User: The target is a DUF4157 domain-containing protein from Actinomycetota, and the binder is a nanobody.
Target sequence: MGVERRGDHWVWVGGPVAPGAAATTLGPLILVRRGSAQDRLLMRHEDEHVRQWRMLGVLGFLYRYLGAYVAWRLRRYPHWAAYRRIPLEIQAEWAARRGL
Starting nanobody sequence: QVQLVESGGGLVQAGGTLKLSCAASGSISEFSLMAWYRQAPGKQRELVASIDPDGDPEYADSVKGRFTISKDNAENTLYLRMNSLKPEDTAVYYCKAYRPGLFNLYSYWGQGTQVTVSS

Structure prediction before any mutation:
Amino acid sequence: MGVERRGDHWVWVGGPVAPGAAATTLGPLILVRRGSAQDRLLMRHEDEHVRQWRMLGVLGFLYRYLGAYVAWRLRRYPHWAAYRRIPLEIQAEWAARRGL
Amino acid sequence: QVQLVESGGGLVQAGGTLKLSCAASGSISEFSLMAWYRQAPGKQRELVASIDPDGDPEYADSVKGRFTISKDNAENTLYLRMNSLKPEDTAVYYCKAYRPGLFNLYSYWGQGTQVTVSS
């Protein structure tokens, strides 16, 4: 119901996410909208973000994440194209799809 | 707010072919991943196929070689061509799309289209 441990991290089903968002990962904690917690691709995507936060630390993750976003925006890509091209997001997407 | 509307379902004989479409209300080039799911009566929704922005597909083992996922960015439409259909493919088929934002993941479901494969 609330925060649950899942292996080496925690999941908060029904936790606060941005309006319209299905999930957010903050370090070892995945916040997921109640209707999205059973989405295997989405949850595997967020699991990779947990790994990335752990491997890079807070500052490392933020630097690589925001640095990539800003770099694409400086190349005049619209915000959606920049989000989609963040390497950490691409890695999470790839991790989600492995082992279908 | 994105709307996804599936179409193309119906009744078909075993061995037959159907092509499903999923029309998006906005640009599908914004999505990091699109997918087809299906749900047979009494079963959980299962992933059938996914496609990334570059058009690289992935398939569940049960449909590999028979189904083809594709998309048309100009028409904002996702497709699933289903060949060699079997009665066990009978299900409601759902379109799903994923879109990252800064630190967030967004996802959207369609309403579903029924596919029934008769013996």
Every structure here is computed, and each reported effect on binding comes from a computational interface score, not from an experiment. Counting residues straight along the nanobody chain, Y106 falls near the end of CDR3. What does Y106->A do?

Expert: The mutant is predicted to bind far more weakly, so the starting design stays as the reference. There, Y106 lies against G20 and A21 in a loop of the target. With A106 the model settles on no dependable placement, so there are no new contacts to compare. Alanine is much smaller and has no ring, and a likely reason is that it leaves this patch of the target poorly covered.

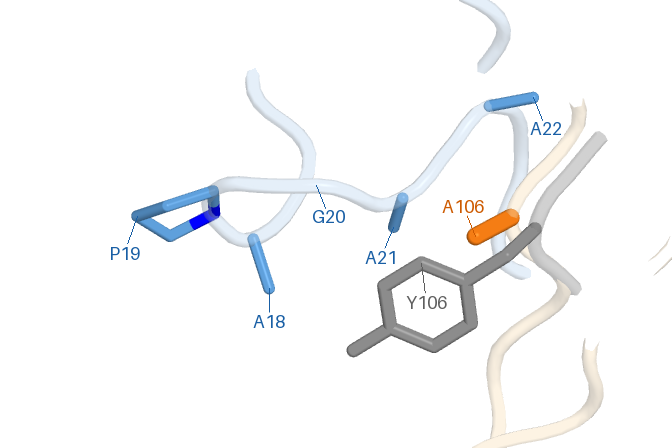
Y106->A in close-up, with the old side chain in gray, the new one in orange and the target's A18, P19, G20, A21 and A22 in blue. The close-ups each come from a single predicted structure, whose polar contacts are dashed; a bond that most other predictions lack is treated as absent in the text.

User: Alanine removes most of the side chain. What if the position keeps some greasy bulk, as in Y106->L?

Expert: This mutant is also much less likely to bind, by the model, and the reference is unchanged. Once more the tyrosine's contacts with the target's G20 and A21 give way to a complex the model cannot place with confidence. Leucine is nonpolar and fairly large but not aromatic, so bulk alone does not seem to replace the tyrosine.

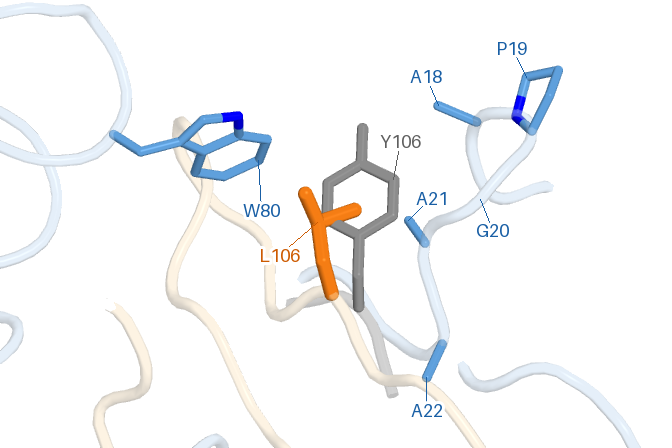
Y106->L in close-up, with the target's A18, P19, G20, A21, A22 and W80.

User: Now CDR2. E58 sits near the target's C-terminal end, by R97 and L100. What does E58->V do there?

Expert: E58->V is predicted to boost binding, and V58 is carried into the reference. The glutamate touches R97 and L100 but forms no salt bridge with the arginine. Valine keeps the R97 contact and loses the one with L100. Other changes appear in CDR3: P100 now reaches the target's R84, L102 reaches L66, and the backbone of F103 pairs with that of T25, while F103 gives up its contacts with F61 and Y65. Those CDR3 gains may contribute, but the local contacts alone do not explain the improvement.

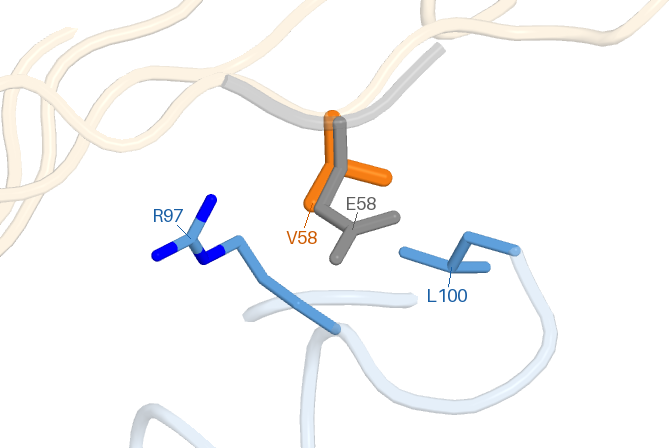
E58->V in close-up, with the target's R97 and L100.

User: S50, also in CDR2, is close to the same arginine. What happens with S50->G?

Expert: The substitution is predicted to diminish binding severely, so S50 stays. In the reference the serine makes only slight contact with the target's R97. With G50 the model finds no placement it trusts, leaving no new interface to read. Glycine has no side chain to offer R97, which may matter, though so light a contact hardly accounts for so large a loss.

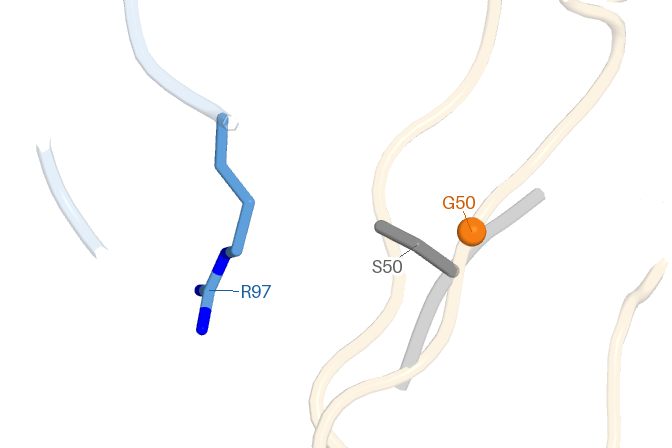
S50->G in close-up, with the target's R97.

User: Back to the end of CDR3. Y106->F keeps the ring and drops only the hydroxyl. What does that do?

Expert: Predicted binding is about the same, and the reference keeps its tyrosine. Y106 rests against the target's G20, A21 and W80, and F106 touches the same three residues. The one difference listed is elsewhere, where L102 loses its contact with L66. Taken with the alanine and leucine mutants, this suggests that the aromatic ring is what counts here and that the hydroxyl adds little.

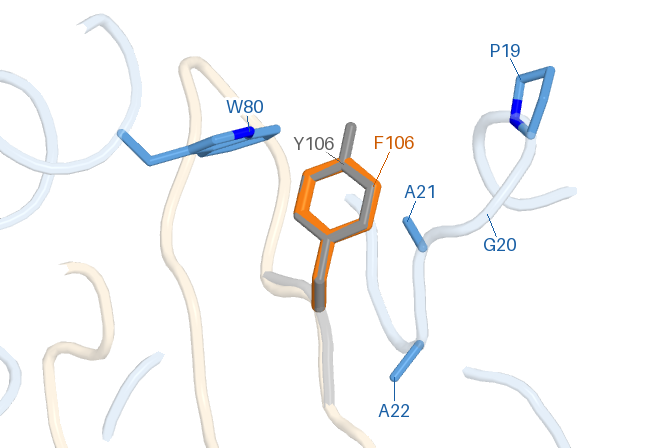
Y106->F in close-up, with the target's P19, G20, A21, A22 and W80.

User: D52 in CDR2 forms a salt bridge with the target's R97. What does D52->N do, given that it removes the charge?

Expert: D52->N is predicted to bind more tightly, and N52 joins V58 in the reference. The aspartate both touches R97 and pairs with its charge. Asparagine, nearly the same size but neutral, keeps the touch and loses the salt bridge. On contacts alone this looks like a loss, so they do not explain the gain. It is a reminder that a salt bridge in a model is not always worth what it seems.

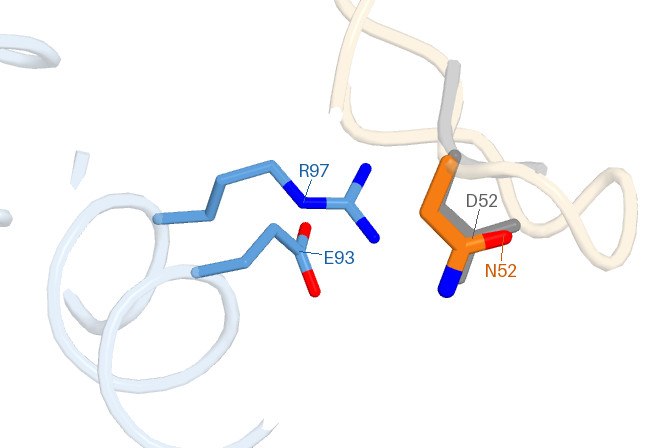
D52->N in close-up, with the target's E93 and R97.

User: F103 is in the middle of CDR3. What is the effect of F103->L?

Expert: The mutant is predicted to bind far more weakly, and F103 remains. In the reference the phenylalanine lies against the target's L26 and L62, and its backbone pairs with that of T25. L103 gives these up, touching Y65 instead, with its backbone hydrogen-bonding to T24 and Y65. Other contacts go too, including S29's backbone hydrogen bond to R84 and N52's contact with R97. Leucine is smaller and lacks the ring, so it probably fills this greasy site less well.

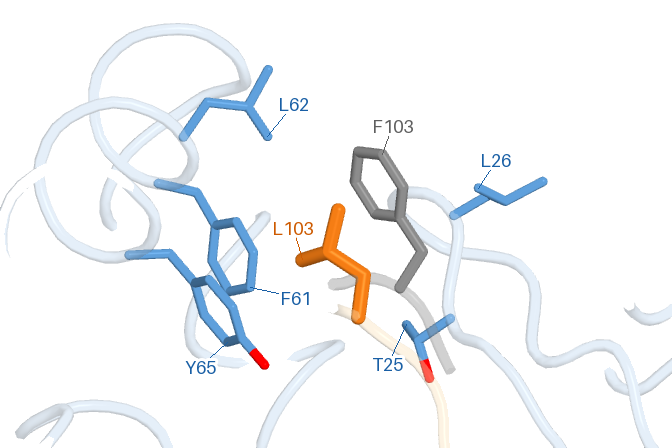
F103->L in close-up, with the target's T25, L26, F61, L62 and Y65.

User: S50 again, this time with a large nonpolar side chain. What does S50->I do?

Expert: By the model, this mutant is less likely to bind, though the drop is not among the largest. S50 stays in the reference, where it hydrogen-bonds to the target's R97. I50 cannot make that bond, but it gains contacts with L41, R97 and L100. Meanwhile L33 in CDR1 loses L41 and R97, and the backbone of D56 loses its hydrogen bond to R97. The bulkier side chain seems to cost its neighbors more than it earns.

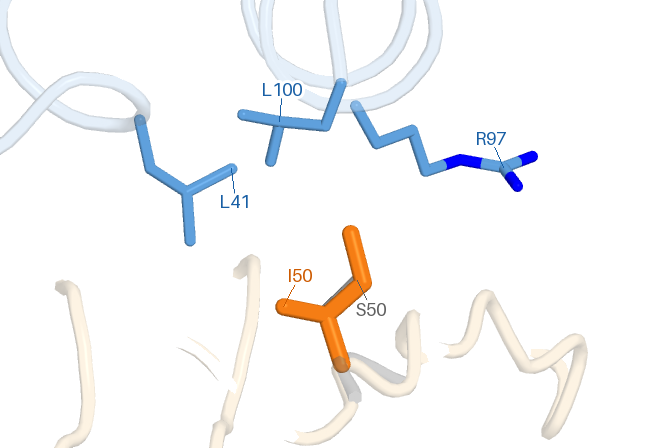
S50->I in close-up, with the target's L41, R97 and L100.

User: P57, between D56 and V58 in CDR2, is a proline. What does P57->A do?

Expert: It is predicted to diminish binding greatly, so the proline is kept. Its own contact hardly changes: both P57 and A57 only graze the target's R97. The losses lie elsewhere, in S29's backbone hydrogen bond to R84, N52's contact with R97 and P100's contact with R84. Proline is more rigid than alanine, so it may help hold the loop in shape, but that is a guess the contacts cannot confirm.

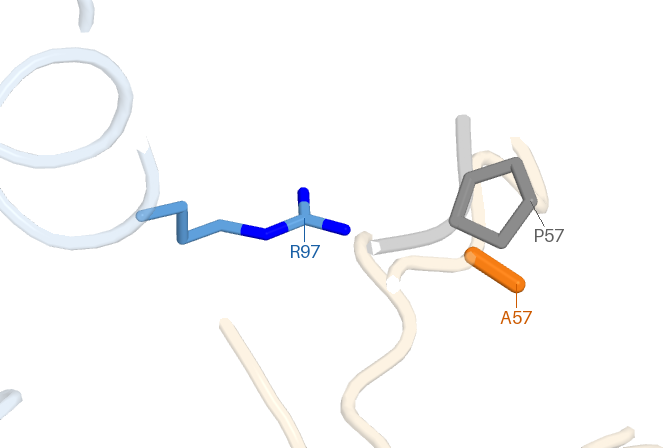
P57->A in close-up, with the target's R97.

User: L105, next to Y106 in CDR3, faces the target's L42 and H45. What happens with L105->Q, which is polar but similar in length?

Expert: This mutant is predicted to bind much more weakly, and L105 stays. The backbone pairing with the target's A22 and A23 survives, as do the contacts with L42 and H45, and Q105 even adds a hydrogen bond to Y83. Away from the site, S29's backbone loses R84 and R99 loses W80. The likely reason is that a polar side chain suits the surroundings of L42 less well than leucine does, and one extra hydrogen bond does not make up for it.

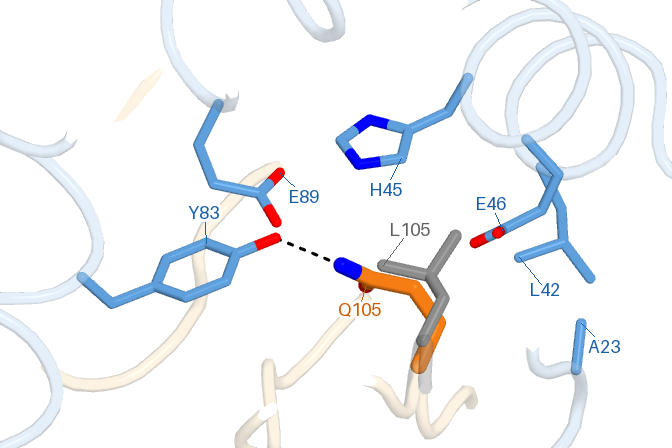
L105->Q in close-up, with the target's A23, L42, H45, E46, Y83 and E89.

User: In CDR1, S29 is near two arginines of the target, R84 and R85. What does S29->D do?

Expert: S29->D is predicted to boost binding, and D29 enters the reference alongside V58 and N52. With serine, only the backbone at this position is engaged, through a hydrogen bond to R84. Aspartate keeps that bond and adds salt bridges from its side chain to both R84 and R85. A negative charge facing two positive ones is the probable source of the gain.

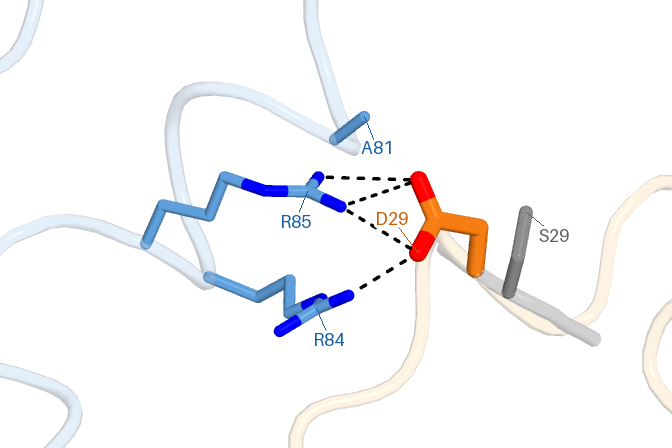
S29->D in close-up, with the target's A81, R84 and R85.

User: Going back to L105, what about histidine, in L105->H?

Expert: By the model, the mutant is far less likely to bind, and the leucine is retained. H105 keeps the backbone pairing with A22 and A23 and the contacts with L42 and H45, and it gains hydrogen bonds to the target's H45, E46 and Y83. Yet D29 loses its hydrogen bond to R84 and both of its salt bridges. As with glutamine, new polar bonds at this position do not seem to repay the loss of a nonpolar side chain.

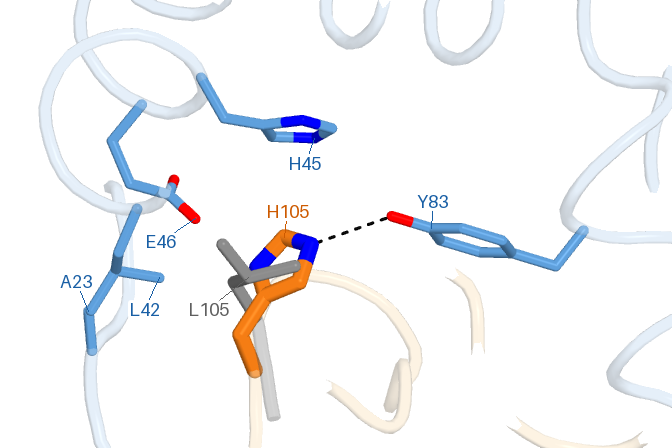
L105->H in close-up, with the target's A23, L42, H45, E46 and Y83.

User: How much depends on the side chain at position 29 itself? What does D29->G do?

Expert: The mutant is predicted to bind more weakly, so D29 stays. Glycine keeps the backbone hydrogen bond to the target's R84 but has no side chain, and the salt bridges with R84 and R85 disappear. No other contact changes are listed, which supports the view that the aspartate's charge is what helps here.

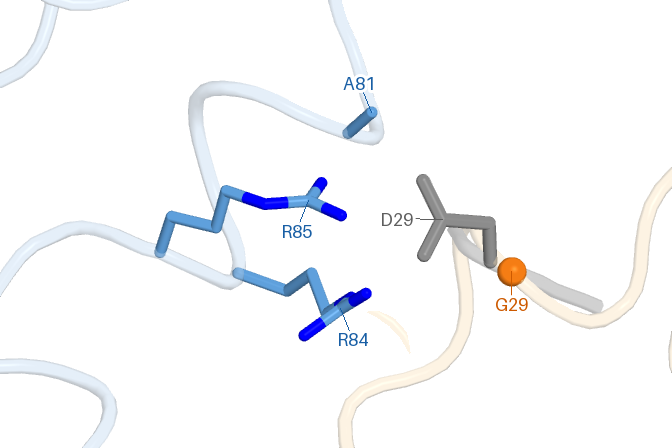
D29->G in close-up, with the target's A81, R84 and R85.

User: L105 has been swapped for polar residues. What about a large, mostly nonpolar one, L105->W?

Expert: It is predicted to diminish binding sharply, and L105 holds its place. W105 still touches L42 and H45 and gains a hydrogen bond to the target's Y83, but its backbone now pairs only with A22, not A23. D29 again loses all its bonds to R84 and R85, while N52 gains a hydrogen bond to E93 and D54 a salt bridge with R84. Tryptophan is much larger than leucine, and is probably too big for this spot.

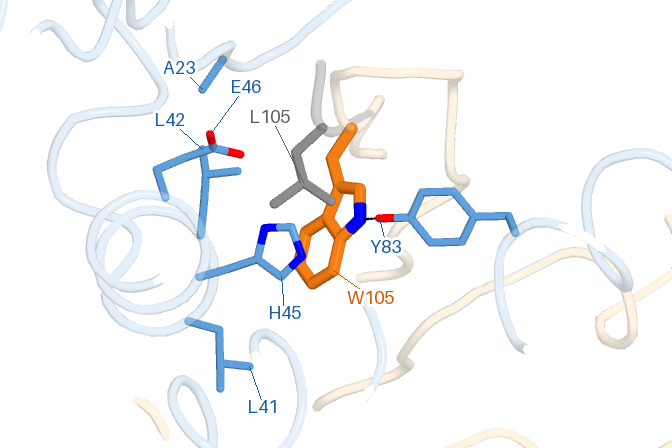
L105->W in close-up, with the target's A23, L41, L42, H45, E46 and Y83.

User: R99 in CDR3 lies against the target's W80. What does R99->W do, setting an aromatic ring near another?

Expert: This mutant is predicted to bind far more weakly, so the arginine remains. W99 does not stay on W80 and touches H79 instead. P100 picks up H79 and Y83, and K96 gains a contact with D39, but D29 loses its hydrogen bond and its salt bridges to the target's arginines. Losing those charge pairs may be part of the cost.

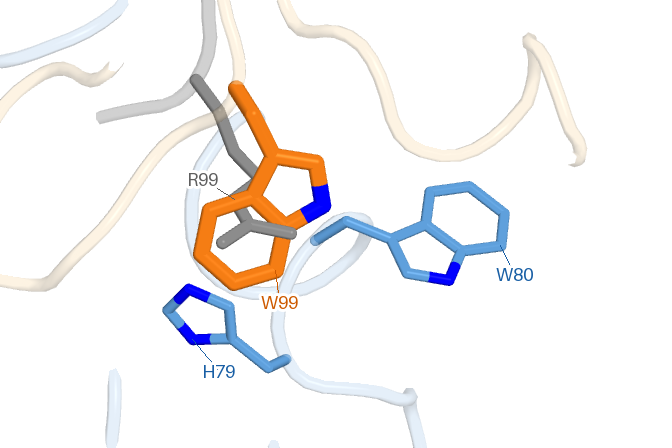
R99->W in close-up, with the target's H79 and W80.

User: One more idea for S50: S50->D places a negative charge beside the target's R97. What happens?

Expert: The mutant is much less likely to bind, by the model, and S50 is kept. The serine's hydrogen bond to R97 is replaced by a salt bridge, and D50 also touches both R97 and L41. P100 gains Y83, and no contact is listed as lost elsewhere. The contacts therefore do not explain the result.

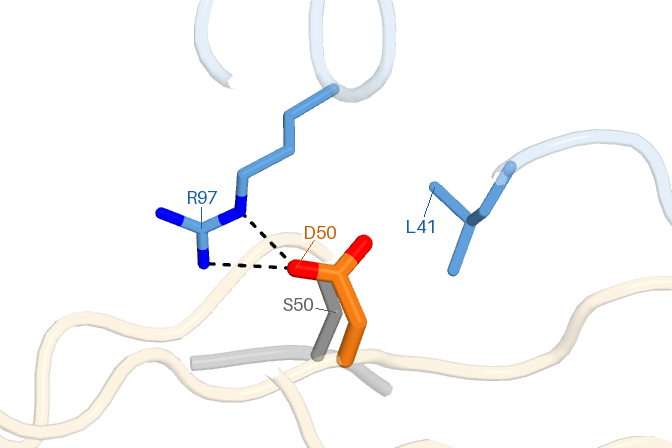
S50->D in close-up, with the target's L41 and R97.

User: Which design is the best overall, then?

Expert: It is the reference as it now stands, the starting nanobody with S29->D, D52->N and E58->V. It is predicted to bind far more tightly than the start, and the model is confident of its interface.
Final nanobody sequence: QVQLVESGGGLVQAGGTLKLSCAASGSIDEFSLMAWYRQAPGKQRELVASINPDGDPVYADSVKGRFTISKDNAENTLYLRMNSLKPEDTAVYYCKAYRPGLFNLYSYWGQGTQVTVSS

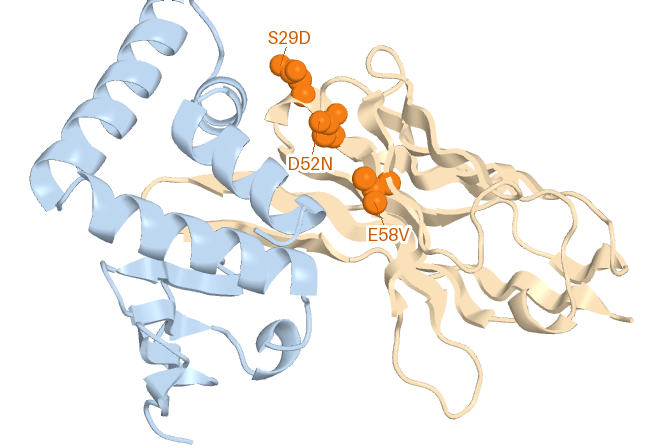
The whole final complex, with the target in pale blue, the nanobody in pale orange and the side chains that differ from the start as orange spheres.

User: What does this target want from a binder?

Expert: The predictions favor a CDR3 that lays nonpolar and aromatic side chains along the target. Position 106 wants an aromatic ring against G20, A21 and W80: tyrosine and phenylalanine are about equal, while alanine and leucine fail badly. Position 103 favors phenylalanine over leucine beside L26 and L62. Position 105 wants leucine near L42 and H45, since glutamine, histidine and tryptophan all fare far worse, even with added hydrogen bonds. R99 is best left beside W80, at least in preference to tryptophan.

In CDR1, the target's R84 and R85 favor a negative charge at position 29, where aspartate is predicted to beat both serine and glycine. The same rule does not carry over to R97. Around that arginine, the predictions prefer neutral asparagine to aspartate at 52, valine to glutamate at 58, and a small, polar serine at 50 over glycine, isoleucine or aspartate. P57 also appears worth keeping, although its own contact is slight.

K96, Y98 and Y37 all bond to the target's D39 in the final model, but none of them has been varied, so their importance is untested. What to avoid is trading a well-fitted side chain for one that merely adds a hydrogen bond or a salt bridge: at positions 50 and 105, such additions come with much weaker predicted binding.